Mutating a minibinder against the E3 ubiquitin-protein ligase AIP2

We start with an 83-residue minibinder that rests a helix and the edge of a sheet against AIP2 from Camelina sativa.

Target sequence: MILLGKIKAEVLKNLNMETESCSICLENLVSGPKPCDFMTRMTCSHVFHGFCLFEWLKRKHTCPLCRTVL

Starting design: SDSPVKAIPEIEEEDGKPVIRIKINSSGLGKLQDIIMKENPKMNIPLIDIAPIAPGIFSMLLKGKFTREDAEEFVKKVKEVLS

Predicted structure:
Amino acid sequence: MILLGKIKAEVLKNLNMETESCSICLENLVSGPKPCDFMTRMTCSHVFHGFCLFEWLKRKHTCPLCRTVL
Amino acid sequence: SDSPVKAIPEIEEEDGKPVIRIKINSSGLGKLQDIIMKENPKMNIPLIDIAPIAPGIFSMLLKGKFTREDAEEFVKKVKEVLS
């Protein structure tokens, strides 16, 4: 939906992450993987595509970048 | 008994607007992902905040452009699939 894409872009703009990439898939956060259209953020503030982080968290229980463990 | 509760969803409120918090076991993430993908055209959730709260357990905060009624329906679906 075009509305969600606009909301996502506004969120990224407010976070100063408009040009950032998801470190899991290496694609821009703005253009997320097709299966999921939401983004995800860990408490360390790193942001990923929703599909990418959900798939990661099924296997690993830490942030992909800082490896924070509970 | 061996009743693996995978997710506990609750509706909270921030600044007078509904938000959804889900405590979820990592084993339930696939089904939760499917539910969100199906419902997001209505829920308009751009970003989910995820906090690890115990080994393999996460607190997820879902904010979006949804009404209280939409949130109640979403929570019902999560309970039906993951409780």

The structures here are all computed, and each outcome is a prediction from a modelled interface, not a measurement.

The binder's third strand and the loop before it run alongside a target strand, with P46, I48 and I50 making backbone hydrogen bonds along target M39, R41 and T43. Binder D49 adds a salt bridge to target R41. The binder's first helix lays L29, L32, Q33 and I36 over a hydrophobic patch of target F38, F51, F54 and L57, which M60 also reaches from the binder's fourth strand. Each round mutates the best design so far, the parent, and is compared with it.

1. N44->Q + A54->S is predicted to be harmless, with no clear gain. In its loop, binder N44 only grazes target L3, L4 and I7. The longer glutamine rests on L4 and I7 and hydrogen-bonds to the L4 backbone, while position 54 makes no lasting contact either way. Other contacts come and go, with binder I50 leaving target M42 and L57, so gains and losses may cancel. The starting design remains the parent.

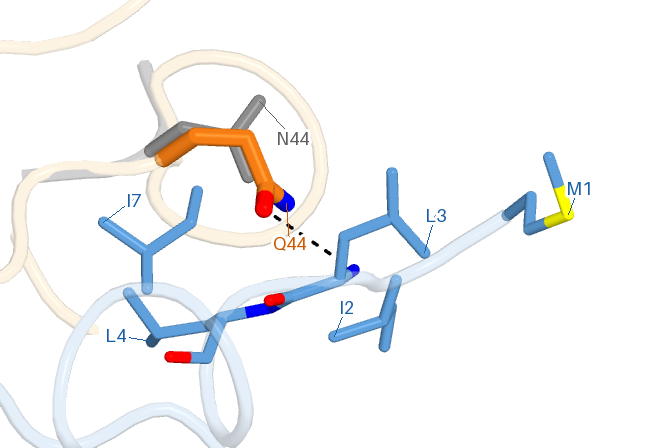
Binder N44->Q near target L3, L4 and I7, with the old side chain in gray, the new one in orange and target residues in blue. These views use one predicted model apiece and draw its polar contacts as dashes; the description keeps to bonds found in a majority of the models.

2. With L47->K + D49->E, predicted affinity is lower. Glutamate preserves the salt bridge to target R41. Binder L47 lies across target M39, T40 and R41, whereas lysine trades T40 for V11 and brings its positive charge close to R41. Repulsion is a plausible cause, though the longer acid may contribute. We keep the parent.

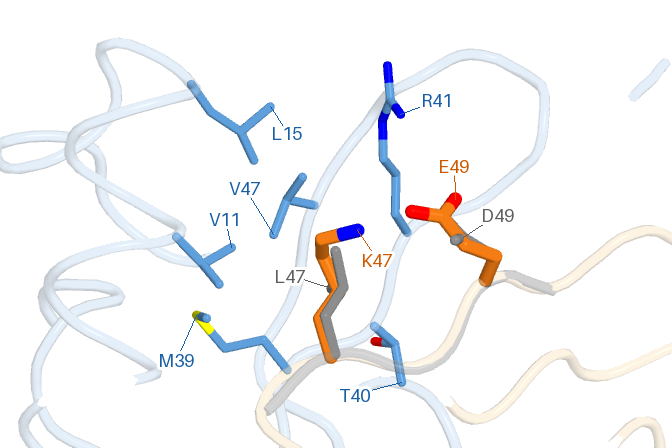
Binder L47->K + D49->E beside target V11, M39, T40 and R41.

3. P46->A + M60->Y is predicted to be helpful. Alanine keeps the backbone hydrogen bond to target M39 and the contacts with I7 and K8, but falls short of V11. Tyrosine meets target F54, as methionine did, and its ring may suit that aromatic neighbour better. Binder M37 also gains target D37 and F38, although binder L32 loses F54. We cannot separate the two mutations, and both enter the new parent.

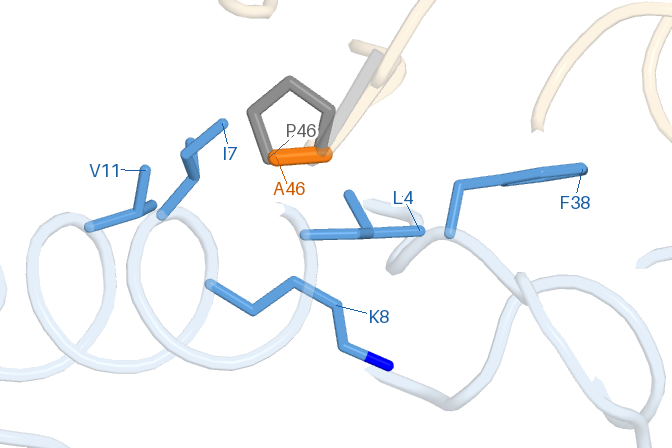
Binder P46->A facing target I7, K8 and V11.

4. Next comes Q33->L + A46->P, and predicted affinity is higher. Binder Q33 touches target F54 and hydrogen-bonds to K58. Leucine gives up that bond and nestles among target F38, F51 and F54, a setting that probably favors a nonpolar side chain. The restored proline recovers target V11, and binder L32 and I36 now reach F54. Either mutation could contribute. This becomes the parent, differing from the start by Q33->L + M60->Y.

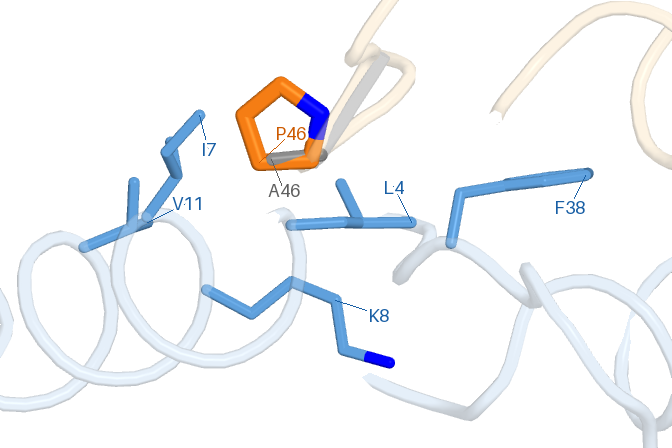
Binder A46->P with target I7, K8 and V11 nearby.

5. For L33->Y + I50->L, predicted affinity is far lower. The variant cannot be placed reliably on the target, so its contacts are unknown. In the parent, L33 sits among the target's phenylalanines and I50 lies against target T40 and L57. Tyrosine may be too bulky for the first site, or leucine's different branching may fit the second poorly. The parent stays.

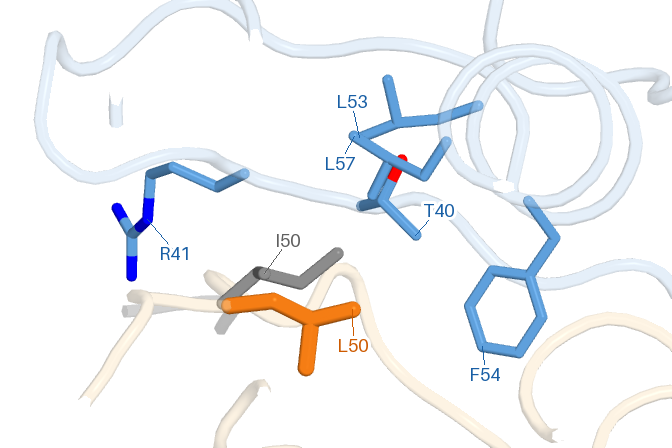
Binder I50->L near target T40, R41 and L57, with the variant overlaid on the parent's pose.

6. L33->I + D49->Q is predicted to be very harmful, and we leave it behind. Again there is no dependable model of the complex. From chemistry alone, neutral glutamine cannot keep the salt bridge to target R41. Isoleucine branches nearer the backbone than leucine, which may suit both the binder's helix and the target's aromatic patch less well.

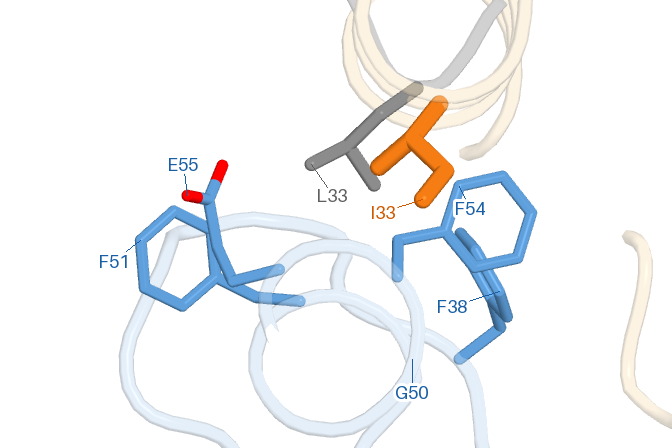
Binder L33->I among target F38, F51 and F54, with the variant overlaid on the parent's pose.

7. I36->N + G56->S gives much lower predicted affinity, so the parent stands. With the variant's placement uncertain, we have only the old contacts to go on. Binder I36 covers target F38 and F54, where a polar amide would probably be a poor substitute. Binder G56 scarcely meets target H61, but its loop may depend on glycine's flexibility.

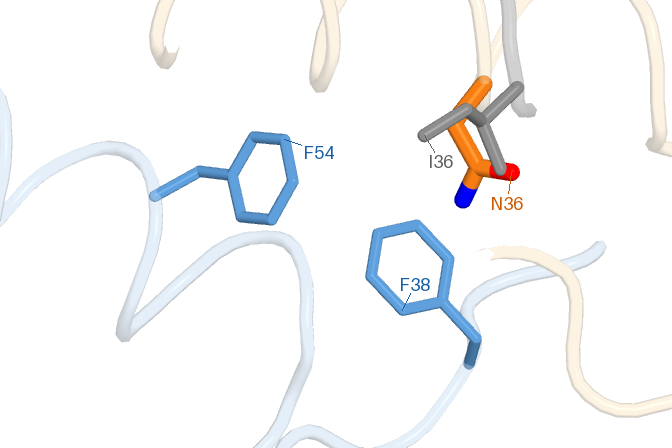
Binder I36->N beside target F38 and F54, with the variant superimposed on the parent's pose.

8. N40->Y + K65->V is predicted to be strongly harmful. Binder N40 hydrogen-bonds to the backbone of target C36. Tyrosine bonds to the D37 backbone instead and leans on target L4, C36 and D37. Valine settles against target I7, which lysine only brushed. The added packing does not explain the drop, though losing the C36 bond, or binder M37's contact with target F51, may matter. Neither mutation is kept.

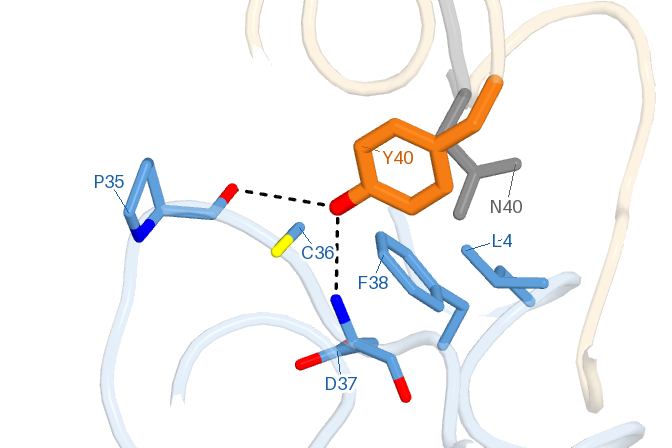
Binder N40->Y alongside target L4, C36 and D37.

9. After L29->I + G30->M, predicted affinity is much lower. Binder L29 spans target F54 and L57, while isoleucine here reaches only L57. Methionine extends to target F54 and K58 from a position that hardly touched the target. The extra bulk may disturb how the helix sits, and we return to the parent.

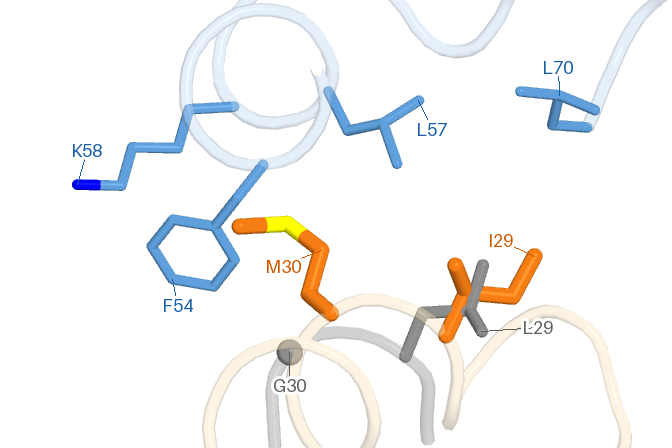
Binder L29->I + G30->M near target F54, L57 and K58, with the parent overlaid on the new pose.

10. F58->D + Y60->W is predicted to be very harmful. Binder F58 rests against target H61 and L70, which the short, charged aspartate hardly reaches. Tryptophan contacts target F38 in place of F54. The binder's helix also loses ground, as L29 leaves target L57 and both L32 and I36 leave F54. This suggests that sheet and helix cover the patch cooperatively. Both mutations are dropped.

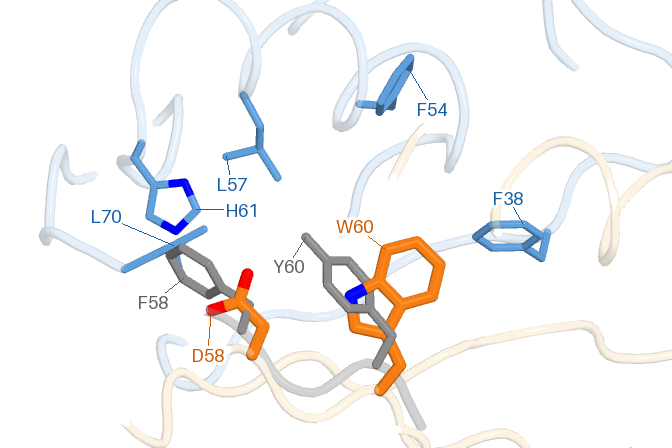
Binder F58->D + Y60->W with target F38, F54, H61 and L70.

11. With I48->V + D49->T, predicted affinity is far lower, and the parent is retained. Valine keeps isoleucine's contact with target F38 and its backbone bonds to M39 and R41. Threonine gives up the salt bridge and only skims target R41. The missing charge is the more visible explanation, although the smaller valine may also fill its space less well.

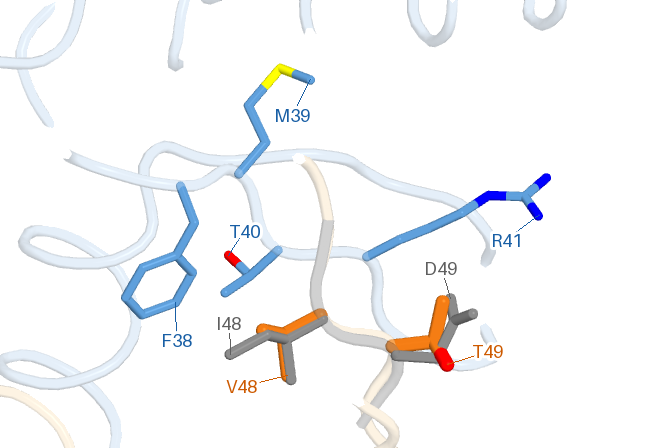
Binder I48->V + D49->T along target F38, M39, T40 and R41.

12. The pair L29->M + D49->M is predicted to be highly harmful. Binder M29 touches target F54 and L57 just as leucine does, but binder L32 and I36 slip off F54. Binder M49 lies against target R41 without pairing with its charge, which suggests that packing is no substitute for the salt bridge. The altered helix contacts could matter too. We keep the parent.

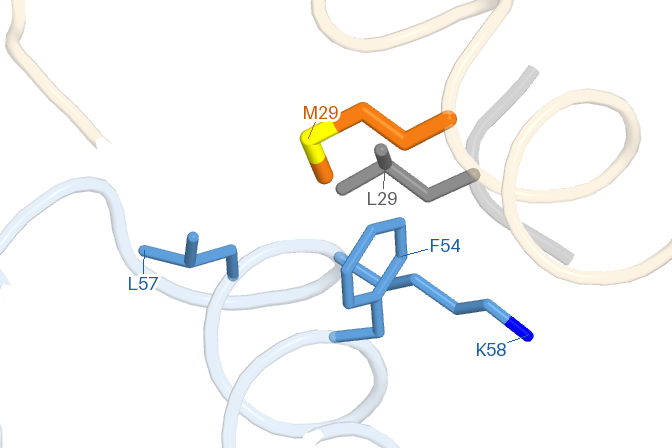
Binder L29->M against target F54, L57 and K58.

13. I36->W + N44->H leaves predicted affinity much lower and is set aside. Histidine adds target L4 to the existing I7 contact. Tryptophan keeps target F38 but loses F54. Nearby, binder M37 parts from target K34 and D37, and binder N40 loses its bond to C36. The large ring may be pushing the helix away from this target loop.

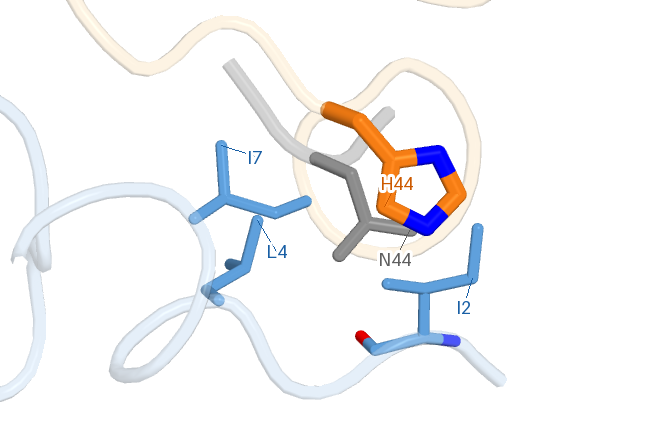
Binder N44->H near target I2, L4 and I7.

14. L29->I + P46->W is predicted to be very harmful. This time isoleucine holds both target F54 and L57, so it does not inevitably lose F54. Tryptophan retains proline's backbone bond to target M39 and its contacts with I7 and V11, but loses K8. Binder M37 shifts from target K34, D37 and F51 toward P35, perhaps as the interface adjusts to the larger residue. The parent is unchanged.

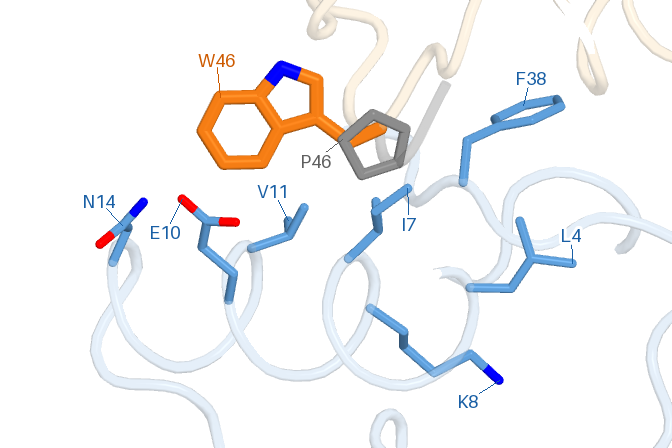
Binder P46->W facing target I7, K8 and V11.

15. For M37->V + L47->Y, predicted affinity is far lower. Binder M37 stretches across target K34, D37, F38 and F51, while the shorter valine meets P35 and C36 instead. Binder N40 and P41 lose their hold on C36. Tyrosine exchanges target T40 for V11 and hydrogen-bonds to R41. Lost reach into the aromatic patch may explain the drop, though tyrosine could share the blame. Neither is carried forward.

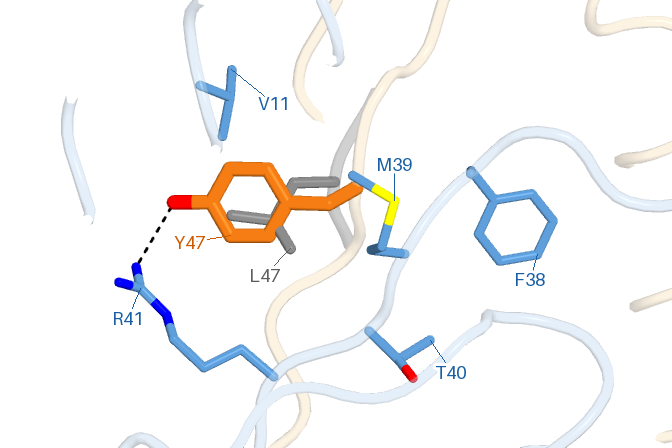
Binder L47->Y beside target V11, M39, T40 and R41.

16. N40->Q + D49->N is predicted to be strongly harmful, so the parent stays. Glutamine, one carbon longer than asparagine, loses the bond to the target C36 backbone and only brushes D37 and F38. Binder N49 keeps aspartate's shape but offers target R41 a hydrogen bond in place of a salt bridge. Binder M37 also leaves target K34, D37 and F51. Length at position 40 and charge at 49 may both count.

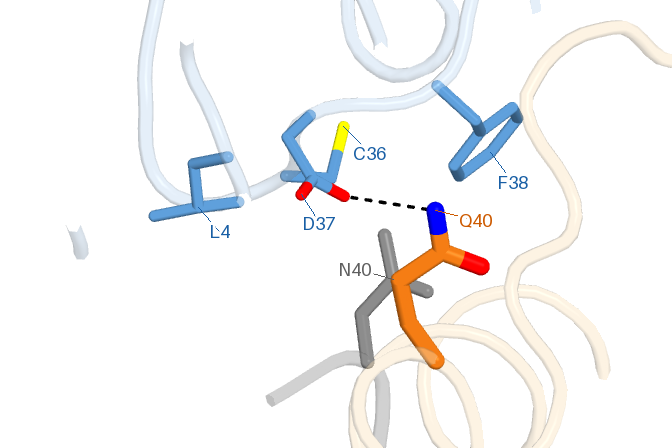
Binder N40->Q near target C36, D37 and F38.

The best design overall comes from round 4. It carries Q33->L + M60->Y, its interface is modelled with confidence, and its predicted affinity is far higher than that of the starting design.

Final design: SDSPVKAIPEIEEEDGKPVIRIKINSSGLGKLLDIIMKENPKMNIPLIDIAPIAPGIFSYLLKGKFTREDAEEFVKKVKEVLS

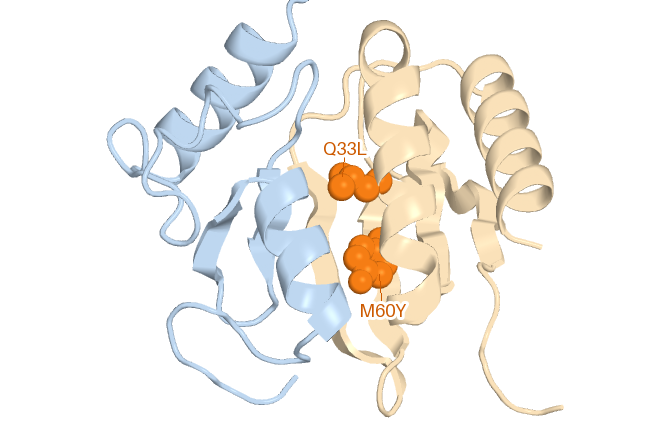
The final complex, with the target in pale blue, the binder in pale orange and the side chains from Q33->L + M60->Y as orange spheres.

So what does this target want? Mutations always came in pairs, so preferences at single positions are inferences. The predictions favor close hydrophobic cover over target F38, F51, F54 and L57. The binder supplies it with leucines at 29, 32 and 33, isoleucine at 36, a long, flexible methionine at 37 and tyrosine at 60, while phenylalanine at 58 covers target H61 and L70.

They also favor backbone pairing along target M39 to T43, with a compact residue such as proline at binder position 46 and aliphatic side chains at 47, 48 and 50. The polar partners to preserve are a short amide at binder 40 for the target C36 backbone and aspartate at binder 49 for target R41. Every variant that removes that negative charge has far lower predicted affinity.

The predictions argue against a positive charge beside target R41, small polar replacements at binder 36 or 58, and large rings at binder 33, 36, 40, 46 or 47. Even changes in branching deserve caution, and a new contact is no assurance of higher predicted affinity when its neighbours lose theirs.